# Fifteen Edits at a Winged Helix: Questions for an Antibody Interface

What is the target? It is a winged helix-turn-helix transcriptional regulator from the Terrabacteria group, a member of a family of proteins that commonly bind DNA; the chain shown may be one domain of it.

Target sequence: MMDVGRREVMVGTDGADGTAVELTPTEFTLLHTLLQSPGYVFTRSELIERGLGHEYLGMDRTLDSHIKNLRRKIEPDPKNPTLIQTVYGIGYRLAEP

Where does the antibody sit? Its site joins a helical face, with Arg44, Arg61, Asp64, Lys68 and Arg71, to strands and loops running from Pro78 to Arg93. Positive charge is plentiful, but Tyr88, Val87 and Ile90 offer greasy and aromatic surface.

The binder is an antibody Fv, numbered sequentially along each chain.

Starting heavy and light chains: VH: EVQLVESGGGLVQPGGSLRLSCAASGFTLSDDAMSWVRQAPGKGLEWVSVIETTGLTHYADSVKGRFTISRHNSKNTLYLQMNSLRAEDTAVYYCARITHRGFVWGQGTTVTVSS VL: DIVMTQSPSFLSASVGDRVTITCRASQGINPITLAWYQQKPGKAPKLLIYAASKLQSGVPSRFSGSGSGTEFTLTISSLQPEDFATYYCQQNYSTGPITFGQGTKLEIK

Computed backbone of the complex, before any changes:
């Protein structure tokens, strides 16, 4: 669950009780982009353009760093992500509920 | 020209260790996810491990706890440390770069685990 | 893990024949993550088709791919002598295991 005005995301197991997690503007924009189409495979270029801005195109390492930080904040186990999934060579997708 | 050159294969006894290397040229290794894939004699392709651009690693269940994928960015080299080797680990090991189109493969290096 | 099952496992055909190889995924996958490889004896696999239907550079136009959901096909429209090889499908849809089909060995009569 995402609160756009406060840039917060509720994180919890089974959705019963969540913990509020504050995201940076960039982390928030990326997660918000992914949440609009769960299961859709976003290319790294699509995520950069829609999530970071056109001026960041070609900065794939910058995107990957933001994904890493976002996973650290919202994944139950960032070493075995279940929410933000990597599609190797292509980009990222949000797991379907 | 993109090239991947594996080395470090050889004959080893069960329980032994080997470290495979994959020297990359024509691209920056840390910009792509990299993988090891193996093929036992007469068998199909079996994925072994992957390292993402973020550094996150994943392993096939058959090798988890025994094998470690790593990279050395300034050497542009991918590694696979193989410990506690078993006869069923006998295979040609391929290094692969994962692109948006698919895998780009090295030539392979042969590991034989035998008494 | 997503299991990829190819059929047939072995195929014998004549030069000029149309050949179709099927790959079935144990769950639906996005076609963008599906690839086909050709492997000749003693050689590394070579990419033929990516994103289920797109032809890799340098691959003859007699090769084509299609499919969505759980079923994908590789077609060779007019088999040539150099096409005898083993063919593999592959998926990388989610973080974690990348999986290959068991392979289809194509022999020329």
């Amino acid at each position: 669950m995402m609160d756009v005005g406060r840039r917060e995301v509720m994180v919890g197991t089974d959705g019963a009780d969540g913990t509020a997690v504050e995201l940076t503007p960039t982390e928030f924009t990326l997660l918000h982009t992914l949440l609009q189409s769960p299961g859709y495979v976003f290319t790294r270029s699509e995520l950069i353009e829609r999530g970071l801005g056109h001026e960041y195109l070609g900065m794939d390492r910058t995107l990957d760093s933001h994904i890493k930080n976002l996973r650290r904040k919202i994944e139950p186990d960032p070493k075995n992500p279940t929410l933000i999934q990597t599609v190797y060579g292509i980009g990222y997708r949000l797991a379907e509920p | 020209e993109v090239q991947l050159v594996e080395s470090g294969g050889g004959l080893v006894q069960p329980g032994g260790s080997l470290r495979l290397s994959c020297a990359a040229s024509g691209f920056t290794l840390s910009d792509d996810a990299m993988s090891w894939v193996r093929q036992a004699p007469g068998k199909g392709l079996e994925w072994v491990s992957v390292i993402e651009t973020t550094g996150l690693t994943h392993y096939a269940d058959s090798v988890k706890g025994r094998f470690t994928i790593s990279r050395h960015n300034s050497k542009n080299t991918l590694y696979l440390q193989m410990n506690s080797l078993r006869a069923e680990d006998t295979a040609v090991y391929y290094c692969a770069r994962i692109t948006h189109r698919g895998f780009v493969w090295g030539q392979g290096t042969t590991v034989t685990v035998s008494s | 893990d997503i299991v990829m099952t190819q059929s047939p496992s072995f195929l014998s055909a004549s030069v000029g024949d149309r050949v179709t190889i099927t790959c079935r995924a144990s769950q639906g996958i996005n076609p963008i993550t599906l690839a086909w490889y050709q492997q000749k004896p003693g050689k590394a696999p070579k990419l033929l088709i990516y994103a289920a239907s797109k032809l890799q550079s340098g691959v003859p136009s007699r090769f084509s791919g299609s499919g969505s959901g759980t079923e994908f096909t590789l077609t060779i429209s007019s088999l040539q002598p150099e096409d005898f090889a083993t063919y593999y499908c592959q998926q990388n849809y989610s973080t974690g295991p990348i999986t290959f089909g068991q392979g289809t060995k194509l022999e020329i009569k």

Structures and outcomes alike come from computation, not measurement, and real binding may differ. Each trial edits the template, meaning the best design so far; at first, that is the starting design.

## Heavy-chain His100 to lysine, light-chain Gly96 to lysine

What happens when two lysines enter together, one in place of heavy-chain His100 and one in place of light-chain Gly96? His100 pairs backbone to backbone with target Gly89, and the backbone of Gly96 hydrogen-bonds to target Tyr88.

The predicted effect is negative, and the template stays. Lys100 keeps the backbone pairing, but Lys96 makes no steady contact, and neighbouring Thr95 loses its backbone pairing with target Thr86. A long, charged side chain in place of glycine may disturb this loop, though the pair of edits can't be separated.

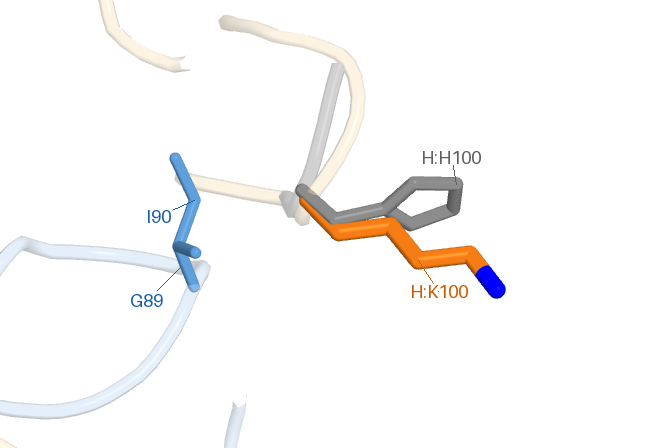
Lysine (orange) in place of heavy-chain His100 (gray), with target Gly89 and Ile90 in blue. Dashes in these pictures mark polar contacts in a single prediction; the description keeps to bonds found in a majority of the models.

## Light-chain Asn92 to arginine

Can a longer, charged side chain serve at light-chain position 92? The edit is arginine in place of Asn92, whose side chain hydrogen-bonds to the backbone of target Tyr88.

It is expected to be a stronger binder, and becomes the template. Arg92 keeps that hydrogen bond, adds a backbone pairing with Tyr88 and packs against its ring. Two other backbone hydrogen bonds disappear, from heavy-chain His100 and light-chain Tyr93, so the gain is a trade. Arginine's greater length probably helps it cover Tyr88.

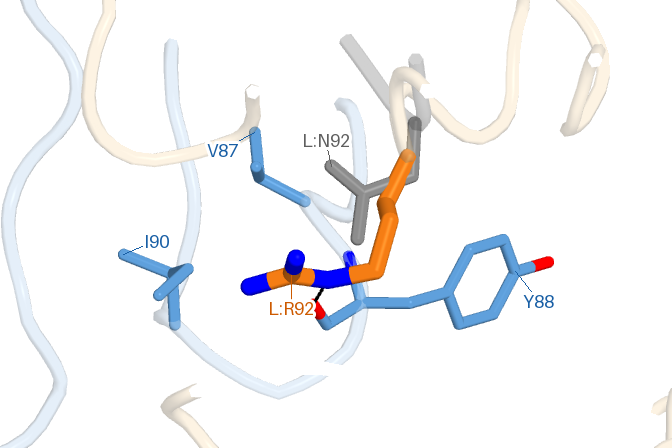
Arginine in place of light-chain Asn92, with target Val87, Tyr88 and Ile90.

## Heavy-chain Thr99 to proline, light-chain Thr33 to isoleucine, light-chain Ser94 to asparagine

Which matters more here, the edges or the centre? Proline replaces heavy-chain Thr99, which only grazes target Tyr88 and Gly89; isoleucine replaces light-chain Thr33, which lies lightly against Val87. Asparagine replaces light-chain Ser94, which pairs with the backbone of target Thr86, hydrogen-bonds to that backbone through its side chain, and packs on Thr86 and Tyr88.

A large predicted loss follows, and the template is unchanged. Asn94 keeps the pairing and packing and reaches Gln85, but its side-chain hydrogen bond is gone. Heavy-chain Glu52 also loses a hydrogen bond to Tyr88. These changes seem too small to explain the whole drop, and no single edit can be blamed.

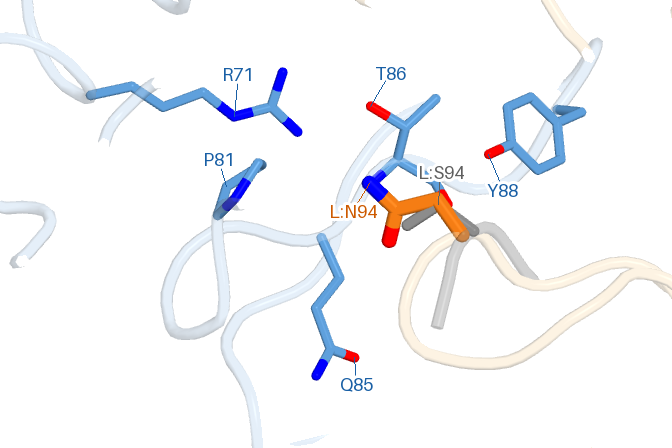
Asparagine in place of light-chain Ser94, with target Arg71, Pro81, Gln85, Thr86 and Tyr88.

## Heavy-chain Thr54 to valine, light-chain Ser94 to glutamine

What if position 94 gets a longer amide instead? Glutamine takes the place of light-chain Ser94, with its contacts to Thr86 and Tyr88 as before, while valine takes the place of heavy-chain Thr54, which packs on target Asp64 and Lys68.

The pair is predicted to be beneficial and is carried forward. Val54 packs just as threonine did. Gln94 keeps the backbone pairing with Thr86 and adds side-chain hydrogen bonds to Arg71, Thr86 and the backbone of Pro81. A longer polar side chain plausibly reaches more partners, but the trial doesn't isolate it from Val54.

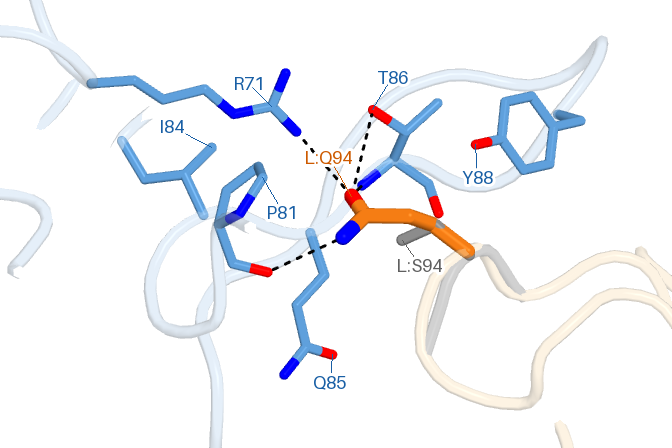
Glutamine in place of light-chain Ser94, with target Arg71, Pro81, Ile84, Gln85, Thr86 and Tyr88.

## Heavy-chain Val54 to threonine, heavy-chain Leu56 to phenylalanine, light-chain Tyr93 to serine

Does the interface tolerate a bigger ring on one side and a missing one on the other? Threonine returns in place of heavy-chain Val54, still beside Asp64 and Lys68. Phenylalanine replaces heavy-chain Leu56, which packs on target Lys79 and Pro81, and serine replaces light-chain Tyr93, which packs on Val87 and Arg93.

This is expected to be a much weaker binder, so the template holds. Thr54 keeps its packing and Phe56 even adds Asn80, but Ser93 leaves little against Val87 and Arg93. The lost aromatic surface is a likely contributor, not a proven cause.

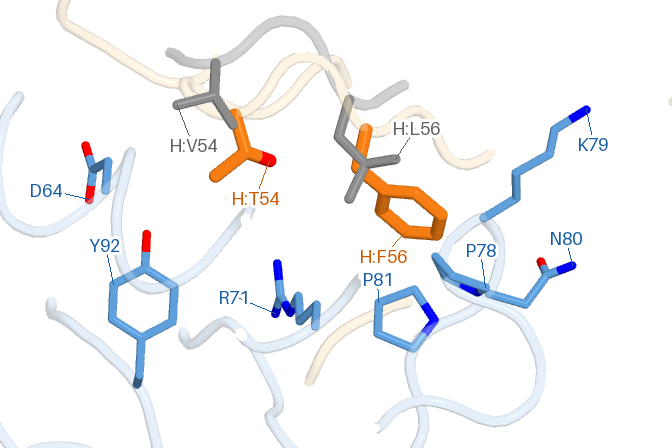
Phenylalanine in place of heavy-chain Leu56 and threonine in place of Val54, with target Asp64, Arg71, Pro78, Lys79, Asn80, Pro81 and Tyr92.

## Light-chain Asn30 to aspartate, Thr33 to leucine, Tyr93 to aspartate

Could negative charge suit a site so rich in arginine? Aspartate replaces both light-chain Asn30, which packs on target Val41, and light-chain Tyr93, which packs on Val87 and Arg93. Leucine replaces light-chain Thr33, which sits lightly by Val87.

The trial is predicted to be deleterious, and the template stays. Asp93 does form a salt bridge with Arg93, and Leu33 packs on Val87. Yet Asp30 loosens from Val41, and Arg92 loses its backbone pairing with Tyr88. One new charge pair apparently doesn't repay the combined losses.

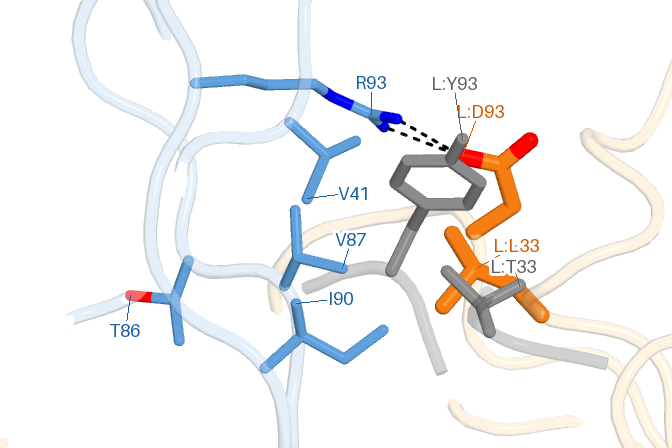
Aspartate in place of light-chain Tyr93 and leucine in place of Thr33, with target Val41, Thr86, Val87, Ile90 and Arg93.

## Heavy-chain Thr53 to leucine, light-chain Gln94 to threonine

What do two polar side chains contribute? Leucine replaces heavy-chain Thr53, which hydrogen-bonds to target Asp64. Threonine replaces light-chain Gln94, with its hydrogen bonds to Arg71, Thr86 and Pro81.

The predicted loss is large, and the template survives. Leu53 makes only slight contact with Arg44 and Asp64, and Thr94 retains none of glutamine's hydrogen bonds. Losing polar partners on both chains fits the result, although their shares are unknown.

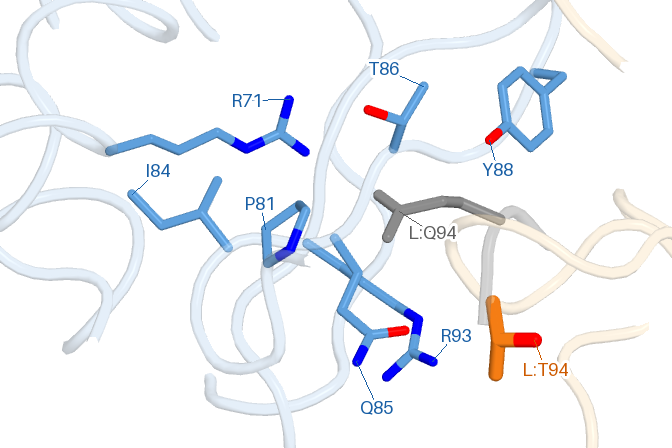
Threonine in place of light-chain Gln94, with target Arg71, Pro81, Ile84, Gln85, Thr86, Tyr88 and Arg93.

## Heavy-chain Thr57 to arginine, light-chain Arg92 to glutamine

Can an uncharged amide stand in for arginine? Glutamine replaces light-chain Arg92, which binds the Tyr88 backbone and packs on Ile90; arginine replaces heavy-chain Thr57, which barely meets target Lys79.

Binding is predicted to be far weaker, and the template remains. Gln92 keeps a side-chain hydrogen bond to the Tyr88 backbone but loses the backbone pairing and the Ile90 packing. Arg57 finds no steady contact; near Lys79, its positive charge may be unwelcome.

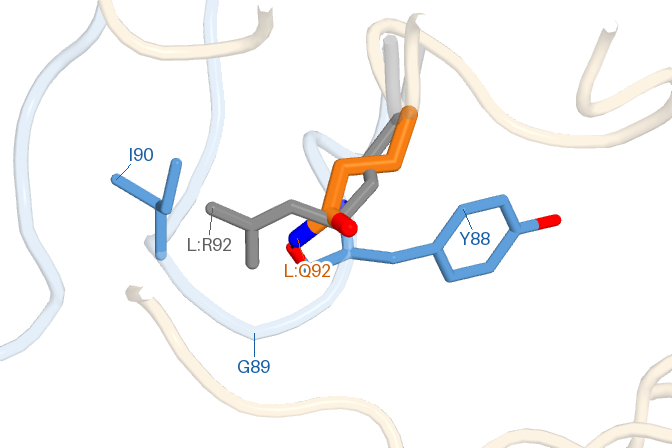
Glutamine in place of light-chain Arg92, with target Tyr88, Gly89 and Ile90.

## Heavy-chain Leu56 to isoleucine, light-chain Arg92 to lysine, light-chain Tyr93 to methionine

Is positive charge alone enough at position 92? Lysine replaces light-chain Arg92, methionine replaces its neighbour Tyr93 on Val87 and Arg93, and isoleucine replaces heavy-chain Leu56 on Lys79 and Pro81.

Again the predicted effect is strongly negative, with the template kept. Lys92 holds only the side-chain hydrogen bond to the Tyr88 backbone. Met93 stays on Arg93 but leaves Val87, and Ile56 loses its packing. Keeping the charge doesn't rescue this combination.

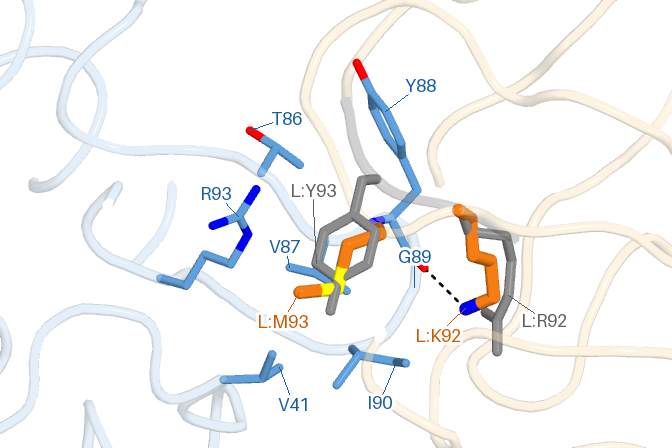
Lysine in place of light-chain Arg92 and methionine in place of Tyr93, with target Val41, Thr86, Val87, Tyr88, Gly89, Ile90 and Arg93.

## Light-chain Arg92 to asparagine, Thr95 to proline, Pro97 to serine

What if asparagine returns at position 92, now beside Gln94? Proline also replaces light-chain Thr95, which hydrogen-bonds to and packs on target Gln85, and serine replaces Pro97, which has no steady contact.

The trio is expected to be a weaker binder, and the template stands. Asn92 keeps one hydrogen bond to the Tyr88 backbone but not the pairing or the Ile90 packing. Pro95 packs on Gln85 and Arg93 without the hydrogen bond, as expected when a polar side chain is lost.

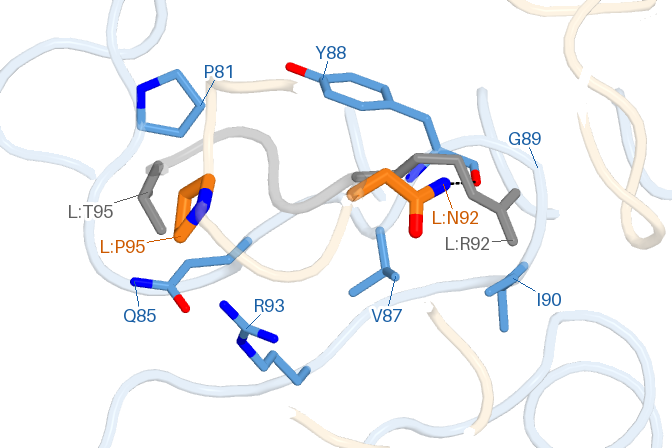
Asparagine in place of light-chain Arg92 and proline in place of Thr95, with target Pro81, Gln85, Val87, Tyr88, Gly89, Ile90 and Arg93.

## Light-chain Ile32 to leucine

Does the shape of a greasy side chain matter here? Leucine replaces light-chain Ile32, which packs on target Ile90.

The edit is predicted to be neutral and isn't adopted. Leu32 packs on Ile90 too, although Arg92 no longer does. The two side chains have similar size and greasiness, which probably makes them interchangeable.

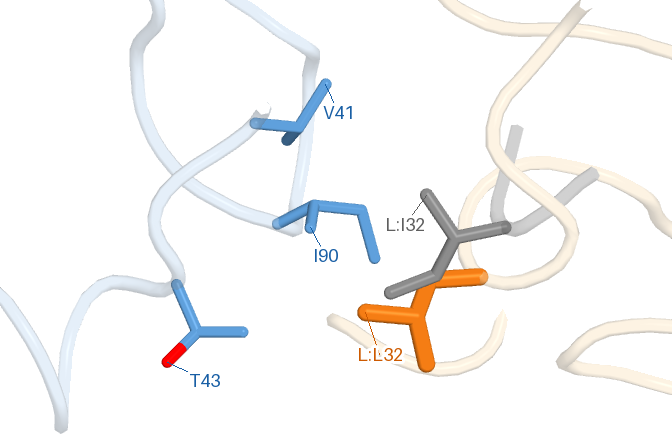
Leucine in place of light-chain Ile32, with target Val41, Thr43 and Ile90.

## Heavy-chain Glu52 to leucine, heavy-chain Val54 to tyrosine

What is a buried-looking charge worth? Leucine replaces heavy-chain Glu52, which forms a salt bridge with target Arg71 and hydrogen-bonds to Thr86 and Tyr88. Tyrosine replaces heavy-chain Val54 on Asp64 and Lys68.

A large predicted loss results, and the template is retained. Leu52 packs only on Tyr88. Tyr54 keeps its neighbours and hydrogen-bonds to Arg71, but that doesn't make up for the missing negative charge, the likeliest culprit.

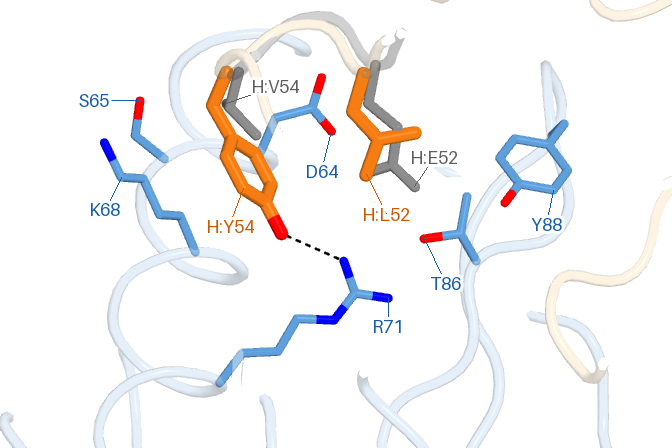
Leucine in place of heavy-chain Glu52 and tyrosine in place of Val54, with target Asp64, Ser65, Lys68, Arg71, Thr86 and Tyr88.

## Heavy-chain Ala33 to phenylalanine, heavy-chain His58 to asparagine, light-chain Ile32 to leucine

Is there room for a ring at heavy-chain position 33? Phenylalanine replaces Ala33, which barely meets target Tyr88. Asparagine replaces heavy-chain His58, lightly placed near Lys79, Asn80, Pro81 and Tyr88, and leucine again replaces light-chain Ile32 on Ile90.

The predicted effect is positive, and all three edits enter the template. Phe33 packs on Arg44, Asp64, Thr86 and Tyr88; Asn58 touches little, and Leu32 keeps Ile90. Several hydrogen bonds vanish, including those from Gln94's side chain to Arg71 and Thr86. The broad new aromatic contact probably outweighs them, though the trial doesn't isolate Phe33.

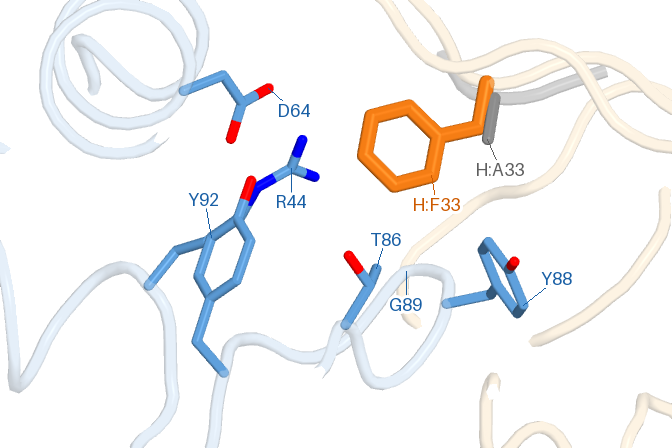
Phenylalanine in place of heavy-chain Ala33, with target Arg44, Asp64, Thr86, Tyr88, Gly89 and Tyr92.

## Heavy-chain Thr53 to isoleucine

With Phe33 beside it, can position 53 turn greasy? Isoleucine replaces heavy-chain Thr53, which hydrogen-bonds to target Asp64.

This single edit is predicted to be severely deleterious, and the template stays. Ile53 packs on Arg61 but cannot make the side-chain hydrogen bond, and Phe33 loses its packing on Arg44 and Asp64. A greasy side chain is likely a poor match for this charged patch.

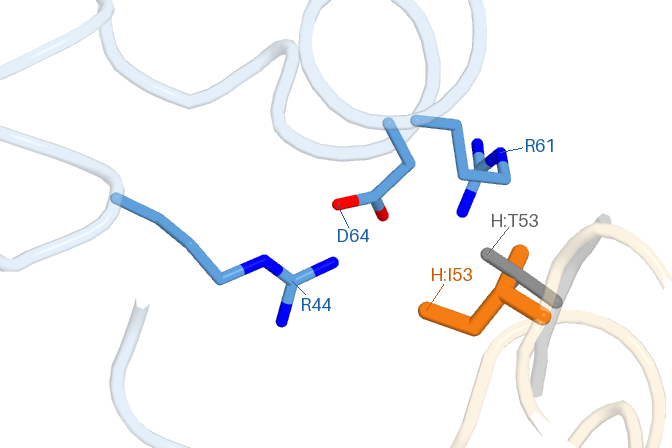
Isoleucine in place of heavy-chain Thr53, with target Arg44, Arg61 and Asp64.

## Light-chain Gln56 to histidine

Finally, what does an edit away from the interface do? Histidine replaces light-chain Gln56, which has no steady target contact.

No real change is predicted, and the template is kept. His56 makes no steady contact either, which fits a neutral outcome.

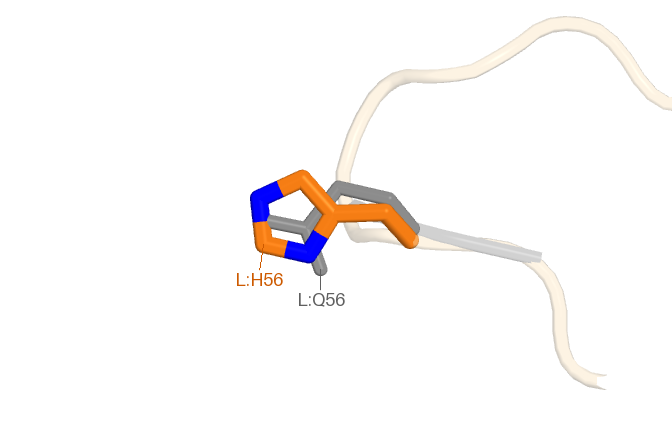
Histidine in place of light-chain Gln56, with no target residue close enough to be drawn.

## The design that emerges

The overall best is the template set by the Phe33, Asn58 and Leu32 trial, which also carries Val54, Arg92 and Gln94. It is predicted to be a far stronger binder than the starting design.

Final heavy and light chains: VH: EVQLVESGGGLVQPGGSLRLSCAASGFTLSDDFMSWVRQAPGKGLEWVSVIETVGLTNYADSVKGRFTISRHNSKNTLYLQMNSLRAEDTAVYYCARITHRGFVWGQGTTVTVSS VL: DIVMTQSPSFLSASVGDRVTITCRASQGINPLTLAWYQQKPGKAPKLLIYAASKLQSGVPSRFSGSGSGTEFTLTISSLQPEDFATYYCQQRYQTGPITFGQGTKLEIK

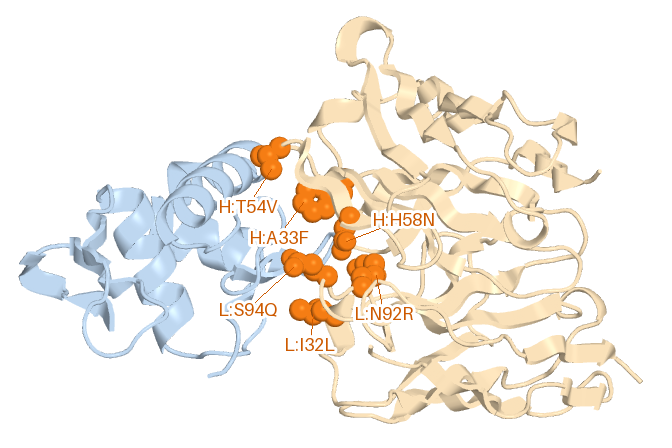
The whole final complex, with the target in pale blue, the binder in pale orange, and side chains that differ from the start as orange spheres.

## What this target wants from a binder

The predictions favor polar or charged side chains where the target offers matching partners. On the heavy chain, Glu52 answers Arg71 and Thr53 answers Asp64; greasy replacements at either position accompany large losses, and at 53 a single edit confirms it. Phe33 suggests that an aromatic side chain suits the space between Arg44, Asp64, Thr86 and Tyr88. Position 54 looks tolerant in its contacts, though it was never tested alone.

On the light chain, arginine at 92 is favored over asparagine by a single edit, while glutamine and lysine appear only in losing combinations. Tyrosine at 93 and glutamine at 94 look worth keeping, since every replacement tried sits in a losing group. Position 32 wants a greasy side chain, either isoleucine or leucine, against Ile90.

What should be avoided? The predictions warn against giving up Glu52's charge or Thr53's polarity, and against counting on one new salt bridge to pay for lost packing around Tyr88, Val87 and Ile90.